Client: My target is a type II toxin-antitoxin system RelE/ParE family toxin from a Terriglobia bacterium: MSRYSVSPQAVDDLFEIWRLIARDDEEVADRVESEFYELFDTLGRMPGLGHQRSDLTRNKVLFFPLYSYLIVYQPGVNPIRIVTIIHGRRNVKRVLKERL

The starting binder is an antibody Fv: VH: EVQLQESGPSLVKPSQTLSLTCSVTGDTGRIAYWSWIRKFPGNKLEYMGYIYKGGYTLYHPSLKSRISITRDTSKNQYYLQLNSVTTEDTATYYCASLQRDVWGAGTTVTVSS VL: DIVLTQSPATLSVTPGDSVSLSCRASQSVGNILHWYQQKSHESPRLLIKYATTLMSGIPSRFSGSGSGTDFTLSINSVETEDFGMYFCQQSKSDLLTFGGGTKLEIK

Predicted structure:
């Protein structure tokens, strides 16, 4: 049984991240994708590792950074749920209103 | 370029198991989940379920007791099994990656005595 | 389950008409609603993702609007190639669902 689930929207986000990196280097894109999944497993083992961001949302989610991205996940469900992955340069608050 | 093709029987008798194969070519490992969708006579679509590349599955609740979606990654093949079929399972069956908007051509299965 | 109700079931138009197709969700899906086209003897094709984002290669006469529970697909000046079925699909929940479809046909 997996320690995490990945929402359809987070799967979409991972694909867009992979595609952007792969324009320059597919091997790097593959490594970054693997690092996301390794981190998801770590967050599943230790759901409290992320940080609250009440300035961004009232929803019960935590945030954990990887490179310039923010992983948004629900720690209070079993398995934890990866909700979305947002590039830090975007308007994160607006994106969260659309995704949560 | 990723291509999907469904294969399997076009006629299945009631109470038998429907088994379909989705063969994938051109896959570079960028597809995260593999979906089965069916279209009934009358043009209604039903999302049946998926298998995620990590192995876990999610099934439509109405099918949960009789559906199985599995894979053989060494063959780039994904499988649908639907047990105990009735005439109401007559449909065109698609495998798809909704993430990439890639669909197979569909295979029509008739459940009839 | 999130139920998507599409209306009308059939829409008969003359090429050149502008039309709107409706999709209503039984509970909020935010903006996580997508529109597909399926022509006769073809597999479905994604037109619009996330309510408003037009996919590459789709003519600009197609547009989407809405959020929450009420969504619209608009076709400005229908062309003969546009006839077929249109489906909305939500992926807010892990159990994805499709709407019942709208058939766009020539009057």
């Amino acid at each position: 049984m997996s320690r995490y689930s990945v929402s359809p929207q987070a799967v979409d986000d991972l694909f867009e991240i992979w595609r952007l990196i792969a324009r320059d280097d597919e091997e790097v894109a593959d490594r970054v994708e693997s690092e996301f999944y390794e981190l998801f497993d770590t967050l599943g083992r230790m759901p409290g590792l992320g940080h609250q961001r009440s300035d961004l949302t009232r929803n019960k989610v935590l945030f954990f950074p990887l490179y310039s991205y923010l992983i948004v996940y629900q720690p209070g469900v079993n398995p934890i749920r990866i909700v979305t992955i947002i590039h830090g340069r975007r308007n994160v608050k607006r994106v969260l209103k659309e995704r949560l | 370029e990723v291509q999907l093709q469904e294969s399997g029987p076009s006629l299945v008798k009631p109470s038998q198991t429907l088994s379909l194969t989705c063969s994938v070519t051109g896959d570079t490992g960028r597809i995260a989940y593999w979906s089965w969708i069916r279209k009934f006579p009358g043009n209604k679509l039903e999302y049946m379920g998926y298998i995620y590349k990590g192995g876990y599955t999610l099934y439509h609740p109405s099918l949960k007791s009789r559906i199985s979606i599995t894979r053989d990654t060494s063959k780039n093949q994904y499988y649908l099994q639907l047990n105990s079929v009735t005439t109401e399972d007559t449909a065109t069956y698609y495998c798809a990656s909704l993430q990439r908007d890639v669909w197979g051509a569909g295979t029509t299965v008739t459940v009839s005595s | 389950d999130i139920v998507l109700t599409q209306s009308p079931a059939t829409l008969s138009v003359t090429p050149g008409d502008s039309v709107s197709l409706s999709c209503r969700a039984s509970q909020s899906v935010g903006n996580i609603l997508h529109w597909y086209q399926q022509k006769s003897h073809e597999s479905p094709r994604l037109l619009i993702k996330y309510a408003t984002t037009l996919m590459s290669g789709i003519p600009s006469r197609f547009s989407g609007s809405g959020s929450g529970t009420d969504f619209t697909l608009s076709i400005n000046s229908v062309e003969t190639e546009d006839f077929g079925m249109y489906f909305c699909q939500q992926s807010k929940s892990d159990l994805l669902t499709f709407g019942g479809g709208t058939k766009l046909e020539i009057k």

Where does it sit?

Consultant: Mainly against the target's helix from Pro8 to Trp18, flanked by helical residues Glu33, Tyr37, Glu98 and Arg99 and strand residues Ser5, Val6 and Arg81. All structures and binding effects here are computed, not measured. Numbering is sequential along each chain, and antibody residues are marked VH or VL. Each variant is compared with the parent, the best design so far.

Client: VH Gly29, in CDR-H1, grazes the target's Glu33. Is binding enhanced by replacing Gly29 with Ile?

Consultant: Yes, it is predicted to be enhanced, and this becomes the parent. Ile29 makes no lasting target contact, so contacts don't explain the gain. It may stiffen the loop.

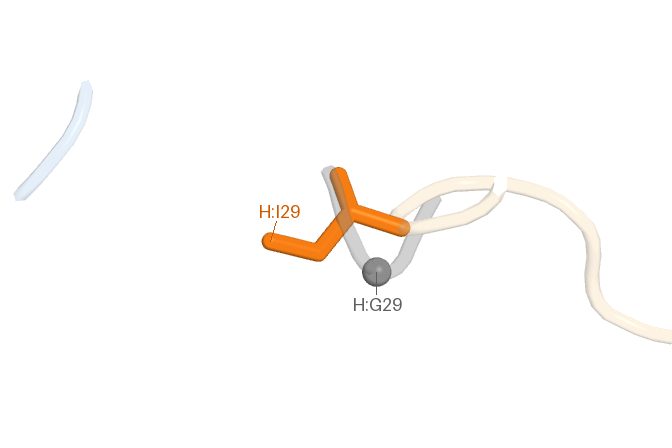
VH Gly29 to Ile, with no target residue near enough to draw; close-ups show old side chains in gray, new ones in orange and target residues in blue. Dashes in these pictures mark polar contacts in a single prediction; the text goes by what most predictions agree on, which may be fewer bonds.

Client: VH Arg100, in CDR-H3, rests against the target's Phe15. What's the verdict on Arg100 to Lys?

Consultant: Very unfavourable, with much weaker predicted binding and no reliable pose. Lysine keeps the charge but lacks the flat guanidinium group, which probably suits the aromatic ring.

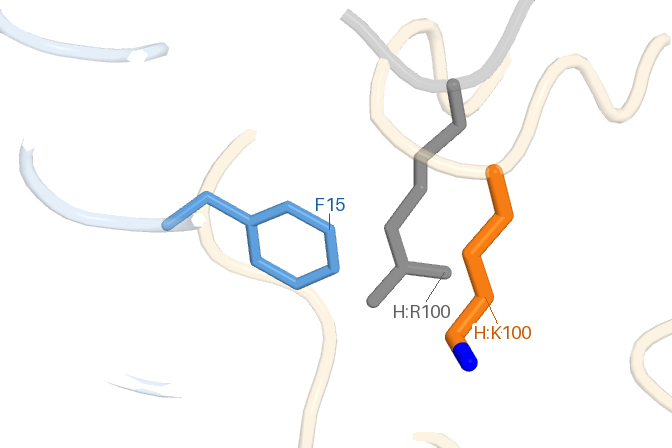
VH Arg100 to Lys, with the target's Phe15.

Client: VH Gly55 in CDR-H2 has no stable contact, while VL Ile32 in CDR-L1 lies against the target's Gln9 and Arg99. Is binding lost with Gly55 to Phe plus Ile32 to Glu?

Consultant: Yes, predicted binding declines sharply, and the placement becomes uncertain. Burying a charge or crowding CDR-H2 could each be responsible.

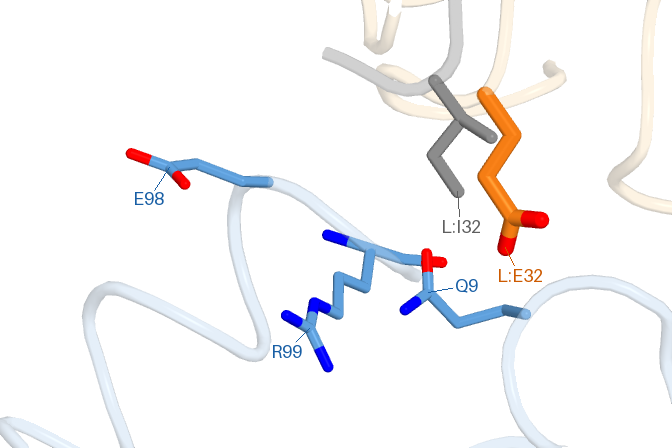
VL Ile32 to Glu, with the target's Gln9, Glu98 and Arg99.

Client: Back at the contact with Phe15, could you help me understand how VH Arg100 to Ser affects recognition?

Consultant: Predicted recognition suffers. Serine makes no consistent contact, presumably being too short to reach the ring. Arg100 stays, though the contacts don't explain why serine costs less than lysine.

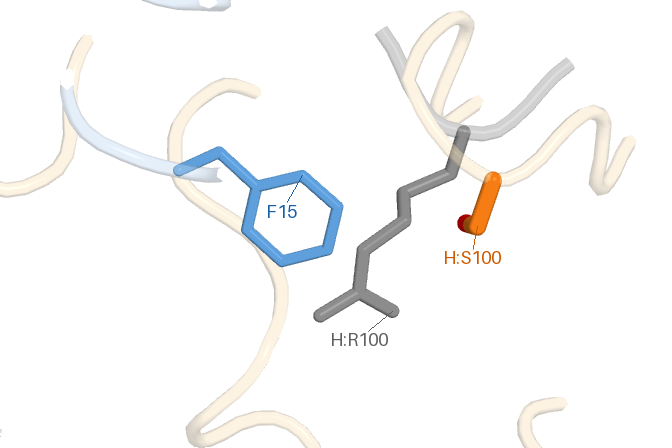
VH Arg100 to Ser, with the target's Phe15.

Client: VL Asn31, in CDR-L1, nestles against the target's Glu98, with hydrogen bonds that include one between backbones. Does Asn31 to Phe enhance binding?

Consultant: No, it is greatly diminished in the prediction, with no trustworthy pose. A bulky ring may disrupt that close polar fit.

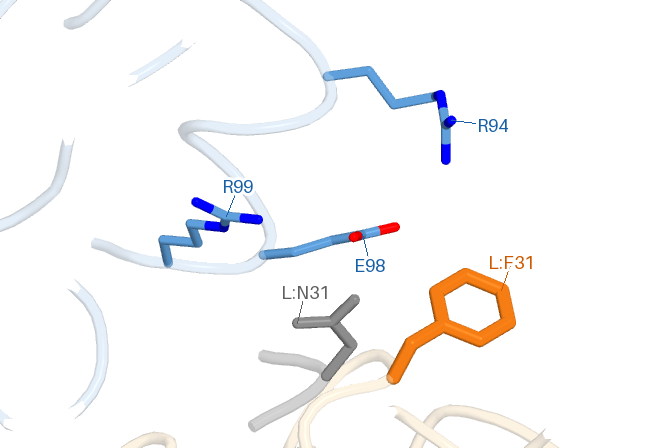
VL Asn31 to Phe, with the target's Arg94, Glu98 and Arg99.

Client: VH Ile29 has no regular contact, and VL Gly30 in CDR-L1 just brushes the target's Glu98. What's the verdict on Ile29 to Asp with Gly30 to Val?

Consultant: Strongly unfavourable for predicted binding, and the pose is unresolved. Aspartate might unsettle CDR-H1, or valine might strain CDR-L1; the pair leaves that open.

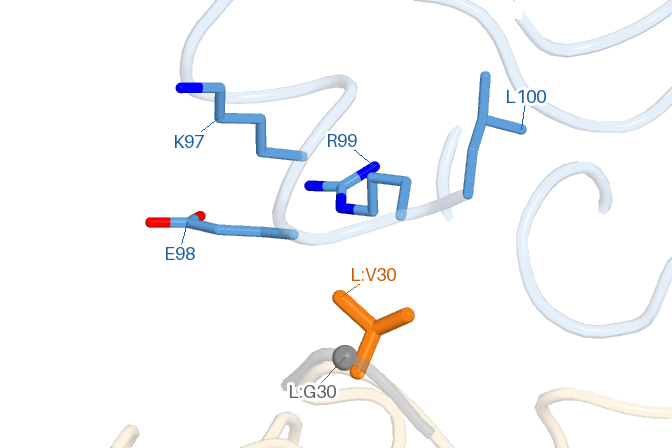
VL Gly30 to Val, with the target's Lys97, Glu98, Arg99 and Leu100.

Client: VH Arg30, in CDR-H1, lies on the target's Phe15 and Trp18 and forms salt bridges with its Asp30 and Glu33. Is binding lost with Arg30 to Thr?

Consultant: No, the prediction is a gain, and Thr30 joins the parent. It only skims Glu33, but VH Ile31 now packs against the target's Leu14, Phe15 and Trp18. VH Ala32 leaves Val11, and VL Lys92 loses its packing on Arg99 and Leu100. The smaller residue probably lets Ile31 into the hydrophobic patch, outweighing the salt bridges.

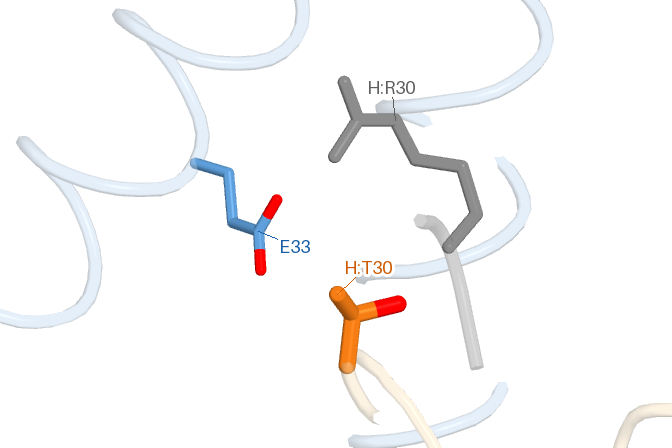
VH Arg30 to Thr, with the target's Glu33 and the old binder laid onto the new pose.

Client: VL Lys92, in CDR-L3, hydrogen-bonds to the backbone of the target's Leu100 and has a backbone hydrogen bond with Arg81. How does Lys92 to Gln affect recognition?

Consultant: It is expected to suffer. The Arg81 bond survives, but the Leu100 bond goes, as does VL Ser91's packing on Pro8. New contacts from VH Lys53 to Glu33 and VL Tyr50 to Gln9 don't compensate. Lysine's reach and charge may suit the end of the target chain.

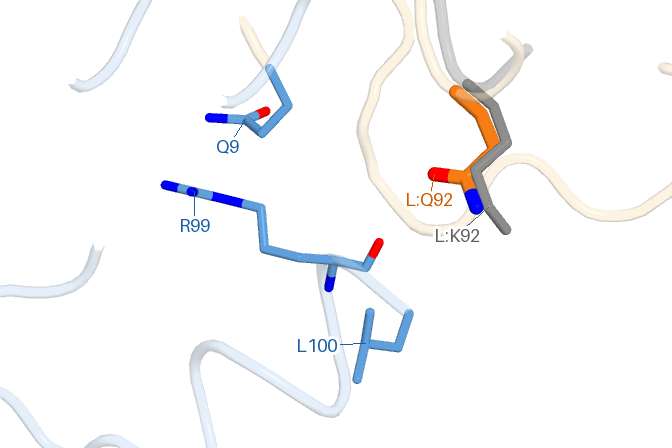
VL Lys92 to Gln, with the target's Gln9, Arg99 and Leu100.

Client: VH Tyr33 in CDR-H1 touches the target's Pro8 and Val11 and hydrogen-bonds to Val6's backbone. VH Tyr52 in CDR-H2 touches Val6 and Val11 and hydrogen-bonds to Tyr37. Is binding enhanced by changing both to Phe?

Consultant: No, computed binding is diminished. Both rings still pack, Phe52 also against Tyr37, but both hydrogen bonds vanish. That may be the cost, though neither hydroxyl can be singled out.

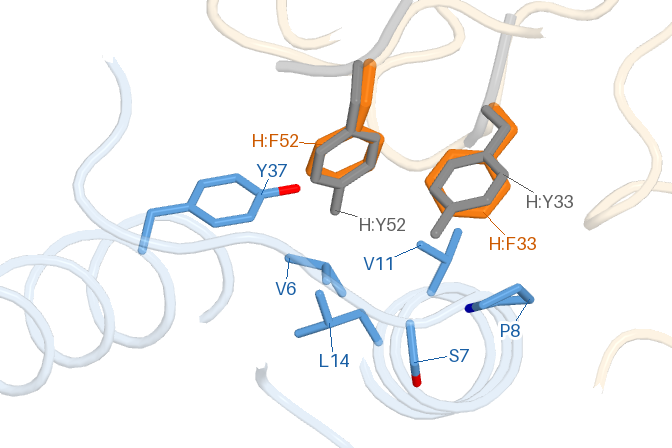
VH Tyr33 to Phe and Tyr52 to Phe, with target residues including Val6, Pro8, Val11 and Tyr37.

Client: VH Tyr56 in CDR-H2 leans on the target's Ser5, and VL Asp94 in CDR-L3 forms a salt bridge with Arg81. What's the verdict on Tyr56 to Arg with Asp94 to Asn?

Consultant: Very unfavourable, with far weaker modelled binding. Arg56 shifts to Tyr4, and Asn94 holds Arg81 by a hydrogen bond instead. Despite new contacts for VH Lys53 and Gln99, VH Ile31 loses Leu14 and Glu33, and VH Tyr33 loses its Val6 bond. The missing charge pair is a plausible cause, but either replacement could contribute.

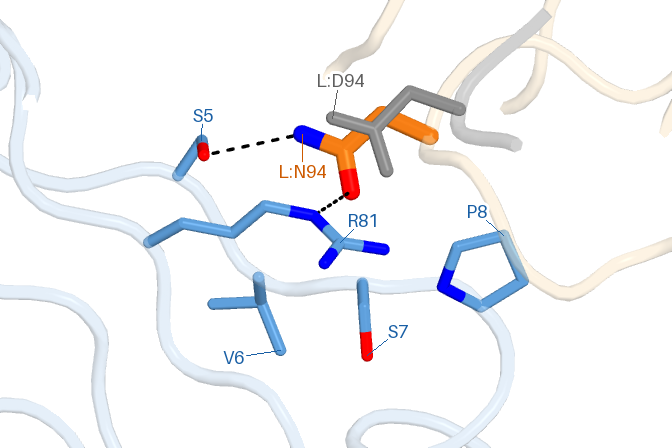
VL Asp94 to Asn, with the target's Arg81 and Ser5 through Pro8.

Client: VH Thr30 makes only glancing contact with the target's Glu33. Is binding lost with Thr30 to Tyr?

Consultant: Yes, predicted binding falls steeply, leaving no dependable pose. Since threonine also beats arginine, this position seems to favor a small side chain.

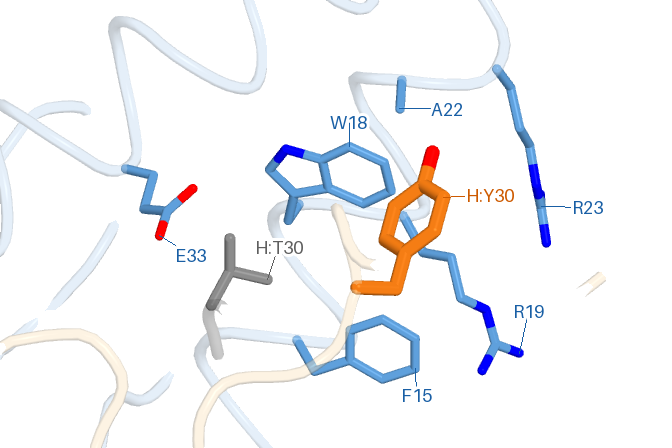
VH Thr30 to Tyr, laid onto the parent's pose, with target residues including Phe15, Trp18 and Glu33.

Client: VL Asn31 still sits against the target's Glu98. Could you explain the effect of Asn31 to Arg on recognition?

Consultant: It suffers badly in the prediction, and no convincing pose emerges. Opposite charges aren't enough: arginine, like phenylalanine, is probably too large here.

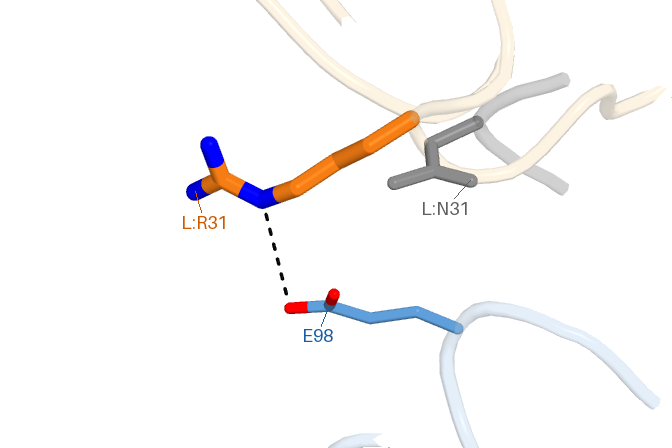
VL Asn31 to Arg, with the target's Glu98.

Client: VH Ile31, in CDR-H1, contacts the target's Val11, Leu14, Phe15, Trp18 and Glu33. Does Ile31 to Val enhance binding?

Consultant: No, modelled binding is diminished. Valine keeps only Trp18, while VH Tyr33 loses its Val6 bond and VH Tyr56 leaves Ser5. Isoleucine's extra carbon apparently helps fill the patch and seat the neighbouring residues.

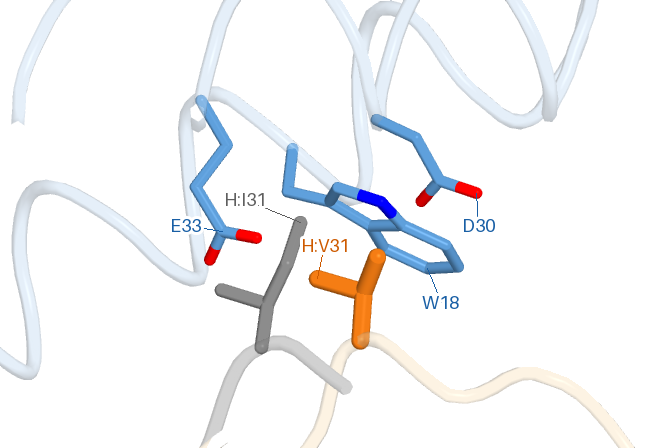
VH Ile31 to Val, with the target's Trp18, Asp30 and Glu33 and the old binder laid onto the new pose.

Client: VL Lys92 still has its hydrogen bonds with the target's Arg81 and Leu100. What's the verdict on Lys92 to Tyr?

Consultant: Unfavourable, with weaker predicted binding. Tyrosine merely brushes Arg81, Arg99 and Leu100, making neither bond. As with glutamine, the missing link to Leu100 may matter.

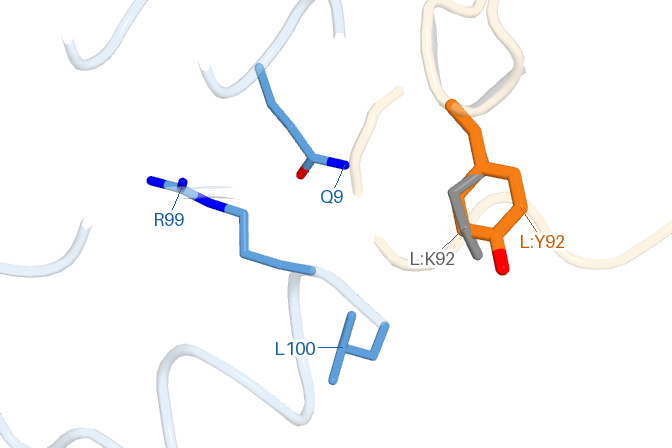
VL Lys92 to Tyr, with the target's Gln9, Arg99 and Leu100.

Client: VH Tyr33 bonds to the target's Val6 backbone and touches Pro8 and Val11, while VH Gly54 in CDR-H2 has no settled contact. Is binding lost with Tyr33 to Leu plus Gly54 to Asn?

Consultant: No, a gain is predicted, and both pass into the parent. Leu33 keeps Pro8 and Val11 without the hydrogen bond. Asn54 packs against Tyr4, bonds to its backbone and makes a backbone hydrogen bond with Ser2. VH Tyr56 also engages Ser2, and VH Tyr52 trades Val11 and its Tyr37 bond for Tyr4.

So both hydrogen bonds lost in the double Phe variant can be spared here. The new hold on the target's N-terminus may compensate, but neither replacement can take the credit alone.

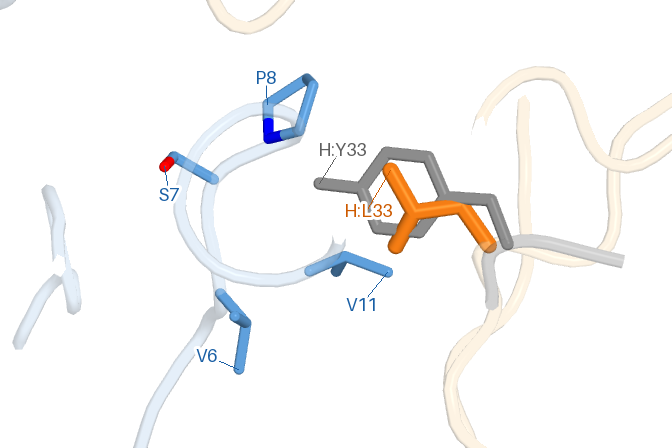
VH Tyr33 to Leu, with the target's Val6, Ser7, Pro8 and Val11.

Client: VH Gly55 now grazes the target's Ser2, and VL Leu96 in CDR-L3 rests on Pro8. How does Gly55 to Asn with Leu96 to Ala affect recognition?

Consultant: Predicted recognition looks essentially the same, so the parent stays. Asn55 still only grazes Ser2, and Ala96 falls short of Pro8. VH Ile29 gains Phe15 while VH Tyr52 loses Tyr4. These effects may be minor or may cancel.

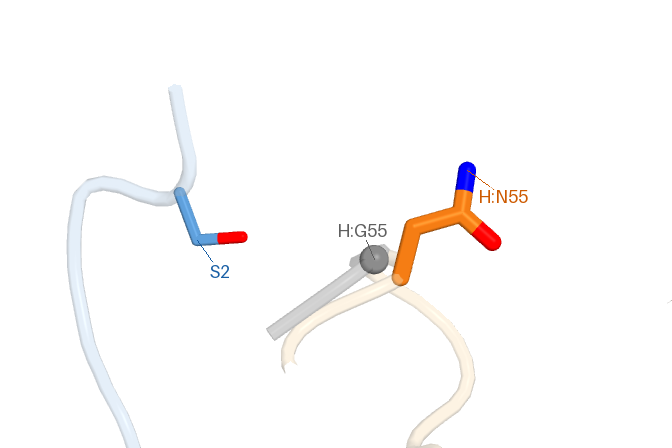
VH Gly55 to Asn, with the target's Ser2.

Client: Which design comes out best overall?

Consultant: The one with VH Gly29 to Ile, Arg30 to Thr, Tyr33 to Leu and Gly54 to Asn. It has a confidently modelled interface and is predicted to bind far better than the start: VH: EVQLQESGPSLVKPSQTLSLTCSVTGDTITIALWSWIRKFPGNKLEYMGYIYKNGYTLYHPSLKSRISITRDTSKNQYYLQLNSVTTEDTATYYCASLQRDVWGAGTTVTVSS VL: DIVLTQSPATLSVTPGDSVSLSCRASQSVGNILHWYQQKSHESPRLLIKYATTLMSGIPSRFSGSGSGTDFTLSINSVETEDFGMYFCQQSKSDLLTFGGGTKLEIK

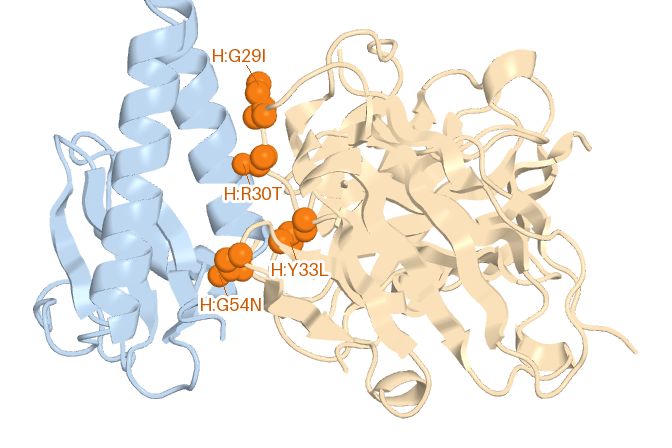
The final complex, with the target pale blue, the binder pale orange and side chains that differ from the start as orange spheres.

Client: What does this target want from a binder?

Consultant: The predictions favor hydrophobic cover for its first helix: VH Ile31 on Leu14, Phe15 and Trp18, a small neighbour such as VH Thr30, and VH Arg100 against Phe15. They also favor Ile over Gly at VH 29, and VH Leu33 on Pro8 and Val11 paired with VH Asn54 at Ser2 and Tyr4.

At the polar edge, they favor compact VL Asn31 beside Glu98 and VL Lys92 reaching Leu100. Keeping VL Ile32 against Arg99 and VL Asp94 opposite Arg81 looks prudent, though each is changed only in a pair. They argue against bulk at VH 30 or VL 31, shortening VH Ile31, and assuming that lysine can stand in for VH Arg100.